# Nanobody mutants against a Leptospiraceae nucleotidyltransferase domain-containing protein

The target is a nucleotidyltransferase domain-containing protein from a Leptospiraceae bacterium.

Target sequence: MIIQEIQNIIYKKQDEIQILCQKYHIESLRIFGSAIRKDFTMNSDIDLLVEFKKEKIPGFIGFIKIQNEISKIFERHVDLNTPEDLHDFFKEKVNKEAERIYVAA

Starting nanobody, numbered sequentially along the chain: QVQLVETGGGLVQAGGSLRLSCAASGRTVSGYRMAWFRQAPGTEREFVALINPDGSTKYADSVKGRFVISRDNDKNMAYLQMNSLKSEDTAIYYCGADLLINPALARRADVYDYWGQGTQVTVSS

Modelled complex:
């Protein structure tokens, strides 16, 4: 039920997500965590895993700007992560469960 | 996690018809793009058809006018109606699902996160 709401937002906002990803030179964007499991609640953050094109990685302020813009699209807080941000213990679990919502053409 | 199971494959004479079903479980897939791909021996998986959450569809040129993809979100199912079958349609047919929003990549097998085990379709002349 809540997971279906996230599916619906992704499809409904697909143009906005695509424009944002192109604007910030995102190579891929994946969703994971509670948003794709049954334990998602109204207070849950949406966990996204972002990979930027080579030599296009933003600085800290730019990264927070992207996180804020994506959060507006999803109408809730998005916790934006890079592969380097993930603890080694969680990397395999995240890679196994993460679902792609954007990949650069 | 989403599990996909294909059914409906079999042996059919050229010119005949088959209907494939893809049952999804573990999660509702109404917001996912659903697709059928196929793989003949010695080849890569090739795109056959897809259906978006809004019901819009796309087909490979080789199957246009013969195959119809559909979905039933209440039953968490996708279907592939295959008519006027040719020997060239012989393959293992796979159902796939993803949330990918970039339609330019929807025909690539490597962007789909979930796959069924496949169902064999054999078209005899």
């Amino acid at each position: 039920m809540i997971i279906q709401e996230i599916q619906n937002i992704i499809y409904k906002k697909q143009d906005e997500i695509q424009i944002l990803c192109q604007k910030y030179h995102i190579e891929s964007l994946r969703i994971f965590g509670s948003a794709i499991r049954k334990d998602f609640t109204m207070n849950s953050d949406i966990d996204l895993l972002v990979e930027f094109k080579k030599e296009k990685i933003p600085g800290f302020i730019g990264f927070i700007k992207i996180q804020n813009e994506i959060s507006k699209i999803f109408e809730r807080h998005v916790d934006l992560n890079t592969p380097e941000d993930l603890h080694d213990f969680f990397k395999e679990k995240v890679n196994k469960e993460a679902e792609r919502i954007y990949v650069a053409a | 996690q989403v599990q996909l199971v294909e059914t409906g494959g079999g042996l059919v004479q050229a010119g005949g018809s088959l209907r494939l079903s893809c049952a999804a479980s573990g999660r509702t897939v109404s917001g996912y793009r659903m697709a059928w791909f196929r793989q003949a021996p010695g080849t890569e998986r090739e795109f056959v058809a897809l259906i978006n959450p809004d019901g819009s569809t796309k087909y490979a040129d080789s199957v246009k006018g013969r195959f119809v993809i559909s979905r039933d979100n209440d039953k968490n199912m996708a279907y592939l109606q295959m008519n006027s079958l040719k020997s060239e349609d012989t393959a293992i047919y796979y159902c796939g699902a993803d949330l990918l929003i970039n339609p330019a990549l929807a025909r690539r097998a490597d962007v789909y996160d979930y796959w069924g085990q496949g169902t064999q379709v054999t078209v005899s002349s």

All structures and binding outcomes here are computational predictions, and none has been measured.

## 1. Binder positions 99 and 113

Following the changes leucine 99 to phenylalanine and aspartate 113 to asparagine, the complex shows impaired predicted binding, so the starting design remains the current lead. In its CDR3, Leu99 rests against target Gln7, Glu99 and Ile101, while Asp113 forms a salt bridge with target Arg100 and hydrogen-bonds to its backbone. The mutant cannot be placed reliably on the target. Added bulk, lost charge or both may be responsible.

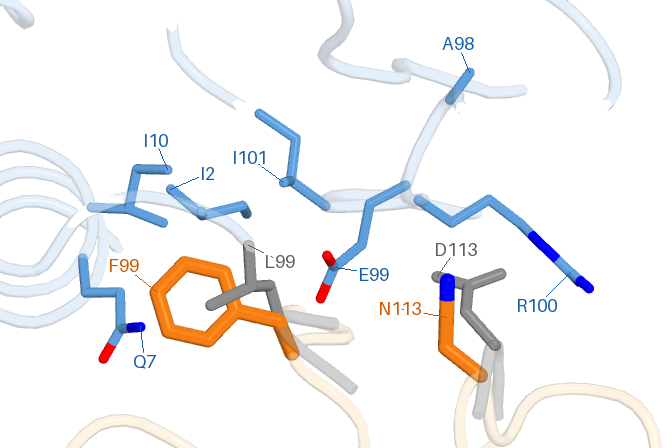
Leucine 99 to phenylalanine and aspartate 113 to asparagine near target Gln7, Glu99, Arg100 and Ile101, with old side chains gray, new ones orange and target residues blue. Throughout, dashed lines are the polar contacts of just the one model drawn; some don't hold up in repeat predictions, and the text doesn't count them.

## 2. Binder position 110

Changing aspartate 110 to asparagine is expected to make binding weaker than the current lead's. Either residue hydrogen-bonds to target Arg100 through the CDR3 backbone, although binder Thr28, in CDR1, stops packing against target Gln4. The lost negative charge may have complemented Arg100 even without a salt bridge.

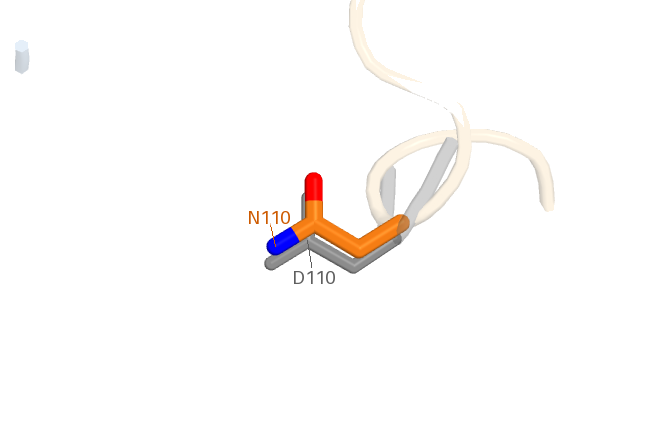
Aspartate 110 to asparagine, with no target residue near enough to draw.

## 3. Binder positions 98 and 101

Predicted affinity goes down for the mutant combining aspartate 98 to leucine with isoleucine 101 to leucine. Neither residue at binder position 98 makes a stable target contact. Binder Ile101 packs against Gln14, Ile17 and Gln18 of a target helix and Tyr102 of a target strand, and pairs backbones with target Ile101. Leucine keeps most of this and adds target Ile10 and a backbone hydrogen bond to Gln18, but leaves Tyr102. That shift toward the helix may be costly, though either change could be responsible.

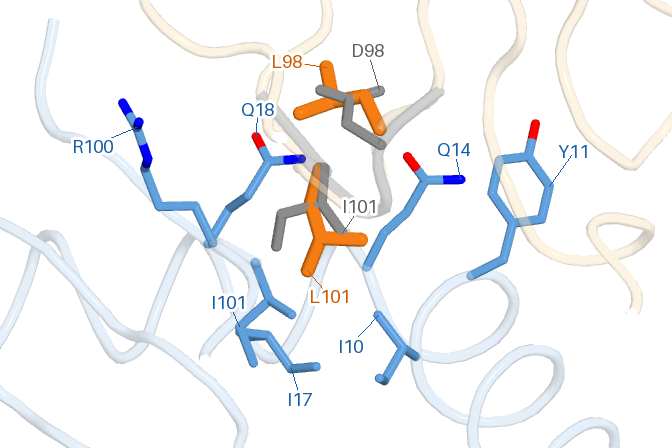
Isoleucine 101 to leucine and aspartate 98 to leucine, with target Ile10, Gln14, Ile17, Gln18 and Arg100.

## 4. Binder positions 29 and 101

With valine 29 to threonine and isoleucine 101 to valine, modelled binding is stronger than that of the current lead, which this mutant replaces. Position 29 in CDR1 only grazes target Gln7, before and after. Binder Val101 retains the isoleucine's contacts and also packs against target Ile101. Nearby, binder Leu100 gains packing with target Arg100, and binder Asn102 with target Gln18. A smaller, still beta-branched side chain may seat the loop more snugly, but the two changes are not tested separately.

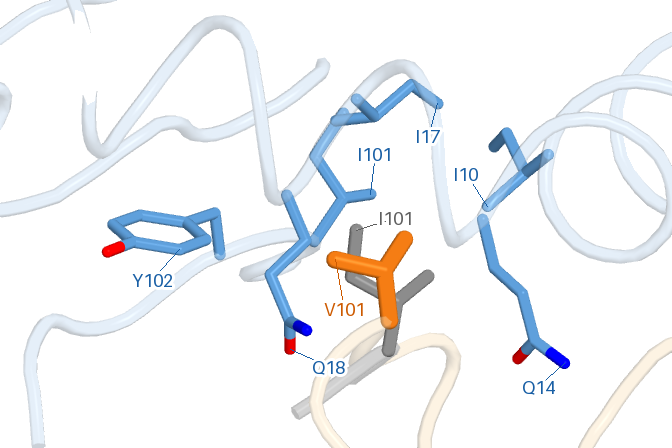
Isoleucine 101 to valine among target Gln14, Ile17, Gln18, Ile101 and Tyr102.

## 5. Binder positions 58 and 106

Following lysine 58 to asparagine and alanine 106 to leucine, the complex shows improved predicted binding, and this mutant becomes the current lead. Neither position, in CDR2 and CDR3 respectively, contacts the target consistently before or after. The contacts therefore do not explain the gain.

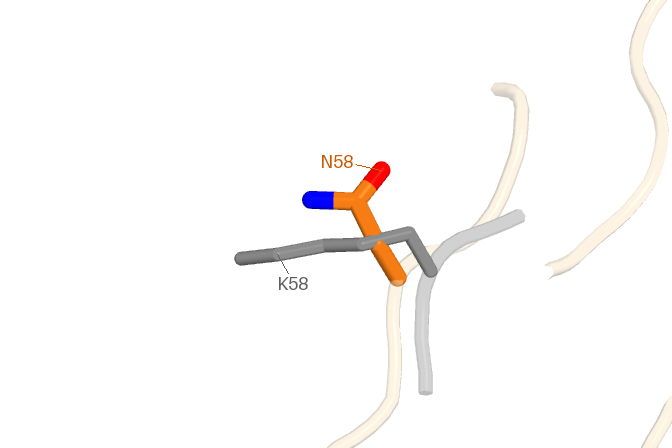
Lysine 58 to asparagine, with no target residue within drawing range.

## 6. Binder positions 99 and 102

There is reason to expect that leucine 99 to arginine with asparagine 102 to leucine makes binding much weaker. In the current lead, Leu99 lies against target Ile2, Gln7 and Ile101, and Asn102 packs against target Tyr102 and hydrogen-bonds to the backbone of target Val103. No dependable binding geometry emerges for the mutant. Arginine brings charge to a largely nonpolar site, and a leucine side chain cannot hydrogen-bond, so both changes are plausible causes.

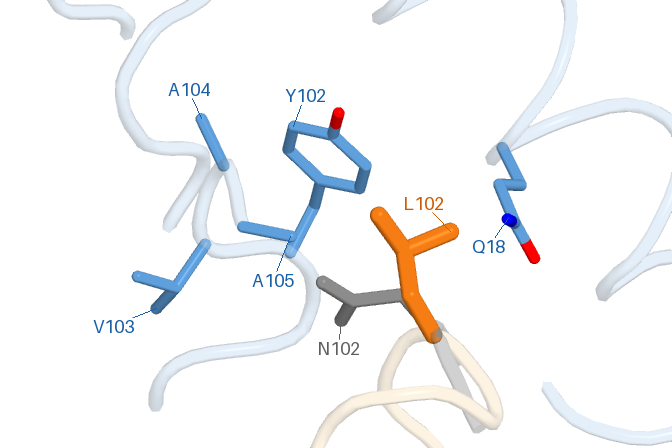
Asparagine 102 to leucine, overlaid on the current lead's pose, beside target Gln18, Tyr102 and Val103.

## 7. Binder positions 52 and 111

Predicted affinity falls sharply for the mutant carrying asparagine 52 to glutamine and valine 111 to tryptophan. In the current lead, Asn52 of CDR2 packs against target Tyr11, and the backbone of Val111 hydrogen-bonds to target Arg100. The mutant's position on the target is uncertain. Both replacements are larger and may crowd the interface or distort their loops.

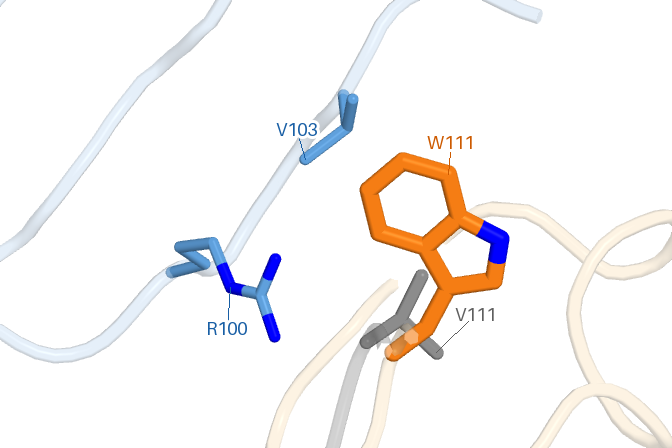
Valine 111 to tryptophan near target Arg100 and Val103.

## 8. Binder positions 105 and 113

For leucine 105 to proline with aspartate 113 to arginine, computed binding is far weaker than that of the current lead. Binder Leu105 ordinarily covers target Val103 and Ala105, and binder Asp113 pairs with target Arg100, but the mutant has no well-defined bound arrangement. Proline restricts the CDR3 backbone, and arginine would face a like charge. Either could disrupt the interface.

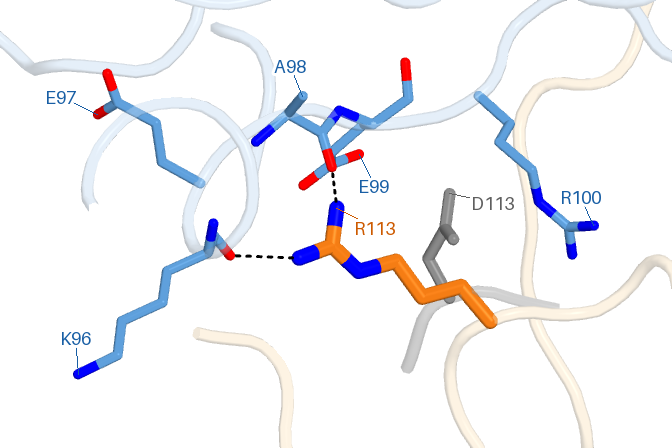
Aspartate 113 to arginine near target Glu97, Glu99 and Arg100.

## 9. Binder positions 32 and 53

Following tyrosine 32 to asparagine and proline 53 to isoleucine, predicted binding is severely impaired. In the current lead, Tyr32 of CDR1 packs against target Gln7 and Glu99 and hydrogen-bonds to the latter, while Pro53 of CDR2 rests on target Tyr11. The mutant cannot be positioned with confidence. Asparagine lacks tyrosine's reach and broad face, and isoleucine lacks proline's rigidity, but their effects cannot be separated.

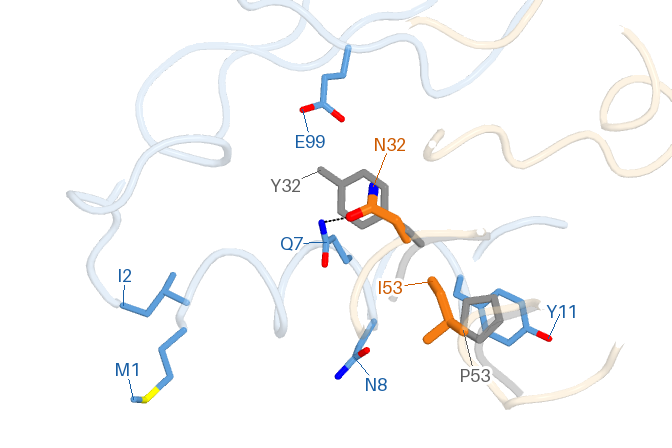
Tyrosine 32 to asparagine and proline 53 to isoleucine, with target Gln7, Tyr11 and Glu99.

## 10. Binder position 105

Changing leucine 105 to tyrosine is expected to weaken binding relative to the current lead. Leucine touches both Val103, at the end of the target strand, and Ala105 in the loop beyond, whereas tyrosine keeps only Ala105. A flat ring probably fits this small nonpolar patch less well than a branched aliphatic chain.

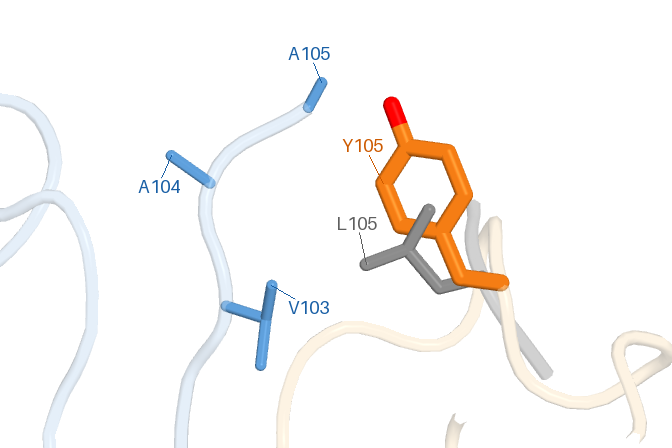
Leucine 105 to tyrosine beside target Val103, Ala104 and Ala105.

## 11. Binder position 113

Predicted affinity for the aspartate 113 to glycine mutant goes down. The salt bridge to target Arg100 and the hydrogen bond to its backbone disappear, leaving only a glancing contact. Binder Val2 and Arg27 gain packing with target Met1 and Ile3, respectively, but this apparently does not compensate.

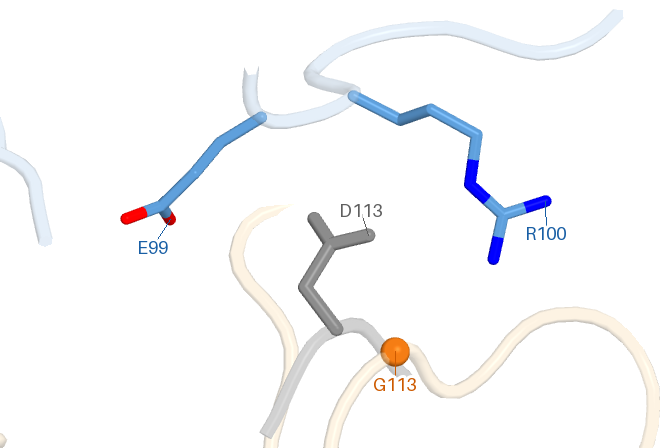
Aspartate 113 to glycine next to target Glu99 and Arg100.

## 12. Binder positions 102 and 111

The mutant with asparagine 102 to leucine and valine 111 to glutamine is modelled to bind far more weakly than the current lead. Without a reliable placement, neither binder Asn102's hydrogen bond to target Val103 nor binder Val111's to target Arg100 has an identifiable counterpart. Mutant 6 shares the leucine and fares similarly, which casts suspicion on it, but mutant 7 likewise implicates position 111.

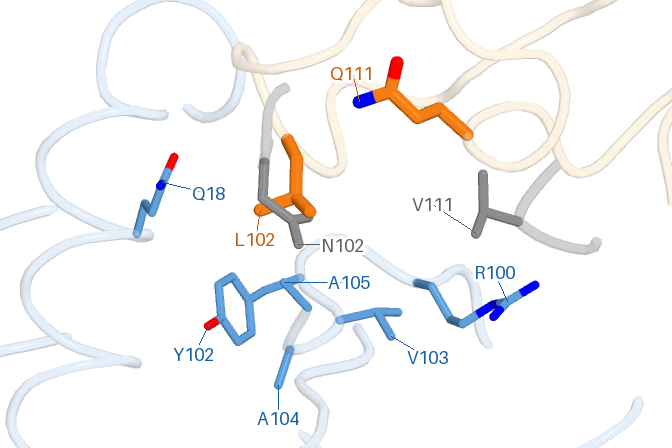
Asparagine 102 to leucine and valine 111 to glutamine, with target Gln18, Arg100, Tyr102 and Val103.

## 13. Binder position 100

Following leucine 100 to isoleucine, the complex shows impaired predicted binding. This CDR3 leucine lies along the target strand from Arg100 to Val103. Isoleucine keeps target Arg100 and Ile101 but loses Tyr102 and Val103, although binder Pro103 picks up target Gln18. Since the two side chains are isomers, shape appears to matter as well as hydrophobicity.

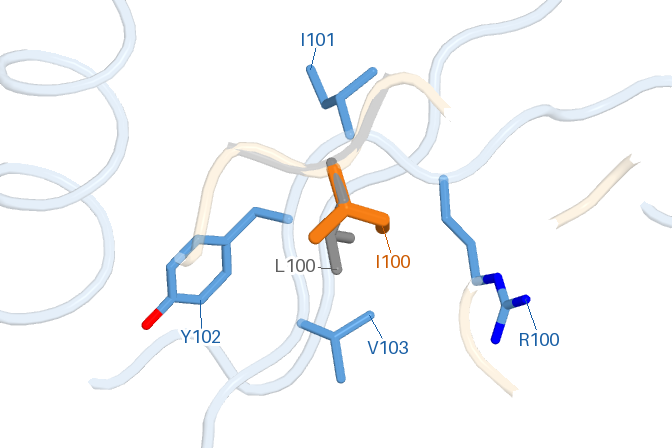
Leucine 100 to isoleucine along target Arg100, Ile101, Tyr102 and Val103.

## 14. Binder position 113

There is reason to expect that aspartate 113 to asparagine, now made alone, weakens binding. Asparagine keeps the hydrogen bond to the backbone of target Arg100 and packs against target Glu99, but cannot form the salt bridge. Binder Leu99 also loses target Ile101, and binder Val111 its bond to Arg100, while binder Val2 and Arg27 gain contacts at the target's N-terminus. Alongside the glycine result, this suggests that the negative charge itself matters.

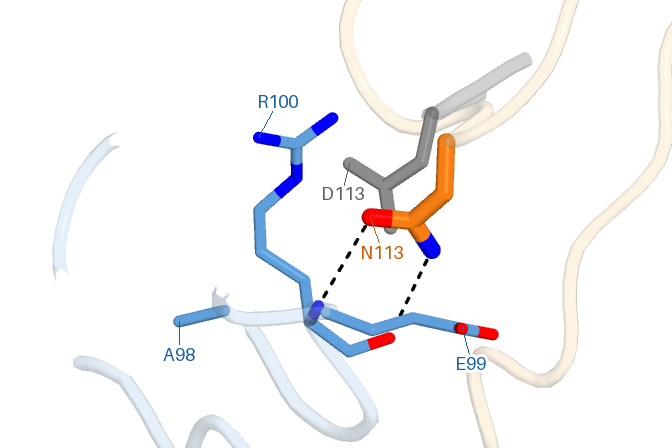
Aspartate 113 to asparagine near target Ala98, Glu99 and Arg100.

## 15. Binder position 100

Predicted affinity for the leucine 100 to serine mutant is below that of the current lead. Serine makes a backbone-to-backbone hydrogen bond with target Arg100 and packs against target Ile101, but no longer packs against Arg100, Tyr102 or Val103. As with isoleucine, the likely cost is reduced coverage of the strand.

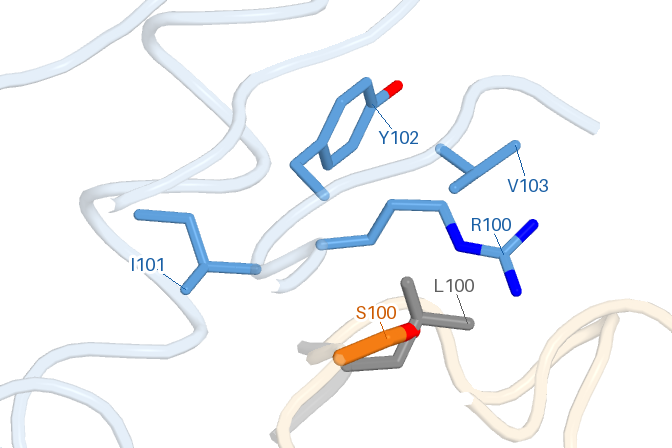
Leucine 100 to serine beside the target strand from Arg100 to Val103.

## 16. Binder position 98

With aspartate 98 to threonine, modelled binding is far stronger than that of the current lead, and this mutant takes its place. The CDR3 aspartate has no stable target contact, and threonine only brushes target Arg100. Elsewhere, binder Arg33 in CDR1 now packs against target Tyr11 and hydrogen-bonds to target Gln14, while binder Val111 loses its bond to Arg100. The benefit therefore seems indirect: the aspartate may have held Arg33 away from the target. Leucine also removes this charge in mutant 3, but a second change there obscures its effect.

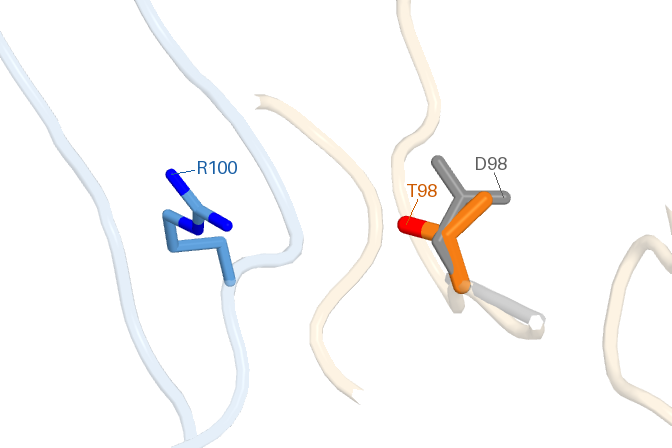
Aspartate 98 to threonine with target Arg100.

## 17. Binder positions 33 and 100

Following arginine 33 to tyrosine and leucine 100 to glycine, predicted binding is greatly impaired relative to the current lead. Binder Tyr33 reproduces the arginine's contacts with target Tyr11 and Gln14, but Gly100 only skims target Gln14, Arg100 and Ile101. Binder Asn52, Val101 and Asn102 also lose packing with target Tyr11, Gln18 and Tyr102, respectively. Removing the leucine is the likelier cause, given mutants 13 and 15, although the tyrosine may contribute.

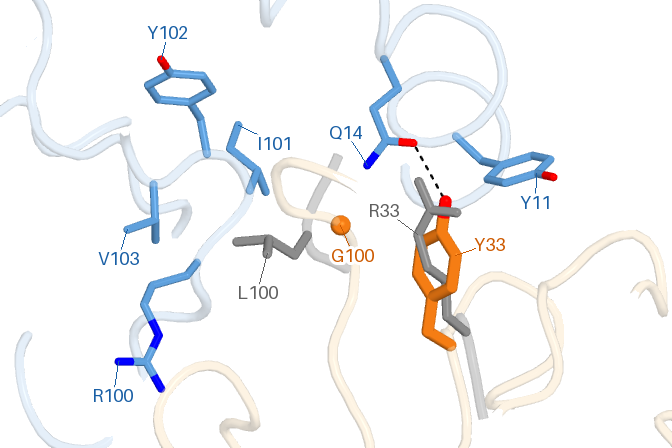
Leucine 100 to glycine and arginine 33 to tyrosine, with target Tyr11, Gln14 and Arg100 to Val103.

## 18. Binder positions 56 and 102

Serine 56 to leucine together with asparagine 102 to isoleucine is expected to make binding weaker. In CDR2, position 56 loses its faint contact with target Tyr11. Binder Ile102 packs against target Gln18, Tyr102 and Val103 but gives up the hydrogen bond to the Val103 backbone. Extra packing may not replace that bond, a reading consistent with both Leu102 mutants, although position 102 is never changed alone.

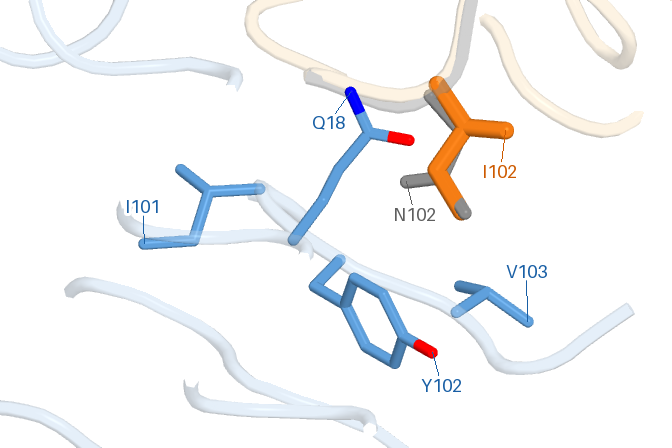
Asparagine 102 to isoleucine among target Gln18, Ile101, Tyr102 and Val103.

## 19. Binder positions 27 and 33

Predicted affinity drops steeply for the mutant combining arginine 27 to tyrosine with arginine 33 to tryptophan. Binder Tyr27 trades the salt bridge with target Glu99 for packing against target Met1 and Lys38. Binder Trp33 loses the packing with target Tyr11 and the hydrogen bond to target Gln14, which it scarcely reaches. Binder Val2, Ala24 and Thr29 gain contact with Met1, suggesting that CDR1 shifts away from more useful polar interactions.

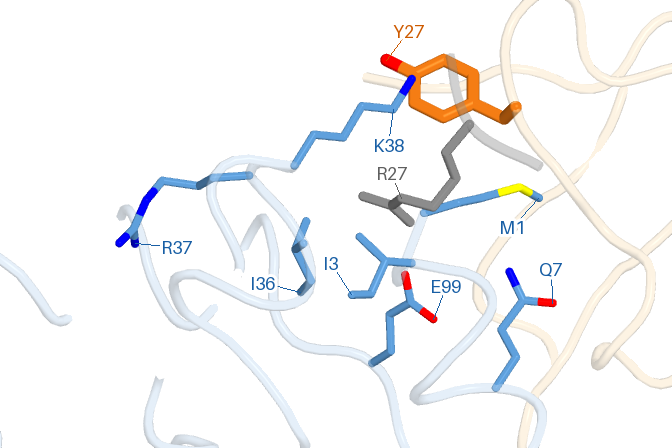
Arginine 27 to tyrosine with target Met1, Ile3, Lys38 and Glu99.

## What the predictions favor against this target

The best design overall is mutant 16, which is confidently modelled and predicted to bind far more strongly than the starting nanobody. It carries valine 29 to threonine, lysine 58 to asparagine, aspartate 98 to threonine, isoleucine 101 to valine and alanine 106 to leucine.

Final sequence: QVQLVETGGGLVQAGGSLRLSCAASGRTTSGYRMAWFRQAPGTEREFVALINPDGSTNYADSVKGRFVISRDNDKNMAYLQMNSLKSEDTAIYYCGATLLVNPALLRRADVYDYWGQGTQVTVSS

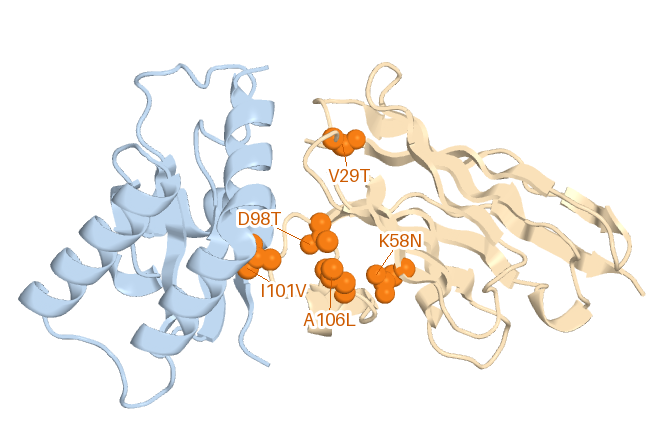
The final complex, with the target pale blue, the binder pale orange and side chains that differ from the start as orange spheres.

The predictions favor a CDR3 that follows the target strand from Glu99 to Val103 with closely fitted aliphatic side chains. Binder position 100 prefers leucine, as does position 105, and the favored design has Leu99 against target Ile101 and a compact Val101 between strand and helix. Polar anchors accompany this packing: binder Asn102 bonds to the backbone of target Val103, and the acidic Asp110 and Asp113 engage target Arg100. Threonine is strongly preferred to aspartate at binder position 98, despite making little contact.

In the favored arrangement, target Glu99 meets the positive charge of binder Arg27 and hydrogen bonds from binder Tyr32 and Tyr114. On the target helix, CDR1 hydrogen-bonds to Gln4, Gln7 and, through Arg33, Gln14, while binder Asn52, Pro53 and Asp54 surround Tyr11. Support for these positions comes only from modelled contacts and paired changes.

The predictions disfavor neutralizing binder Asp110 or Asp113, shrinking or reshaping Leu100, and placing tyrosine at position 105. Less certainly, they argue against bulkier residues at binder positions 99 and 111, nonpolar residues at 102, and aromatics in place of the CDR1 arginines. New contacts around target Met1 do not appear to repay the loss of a salt bridge.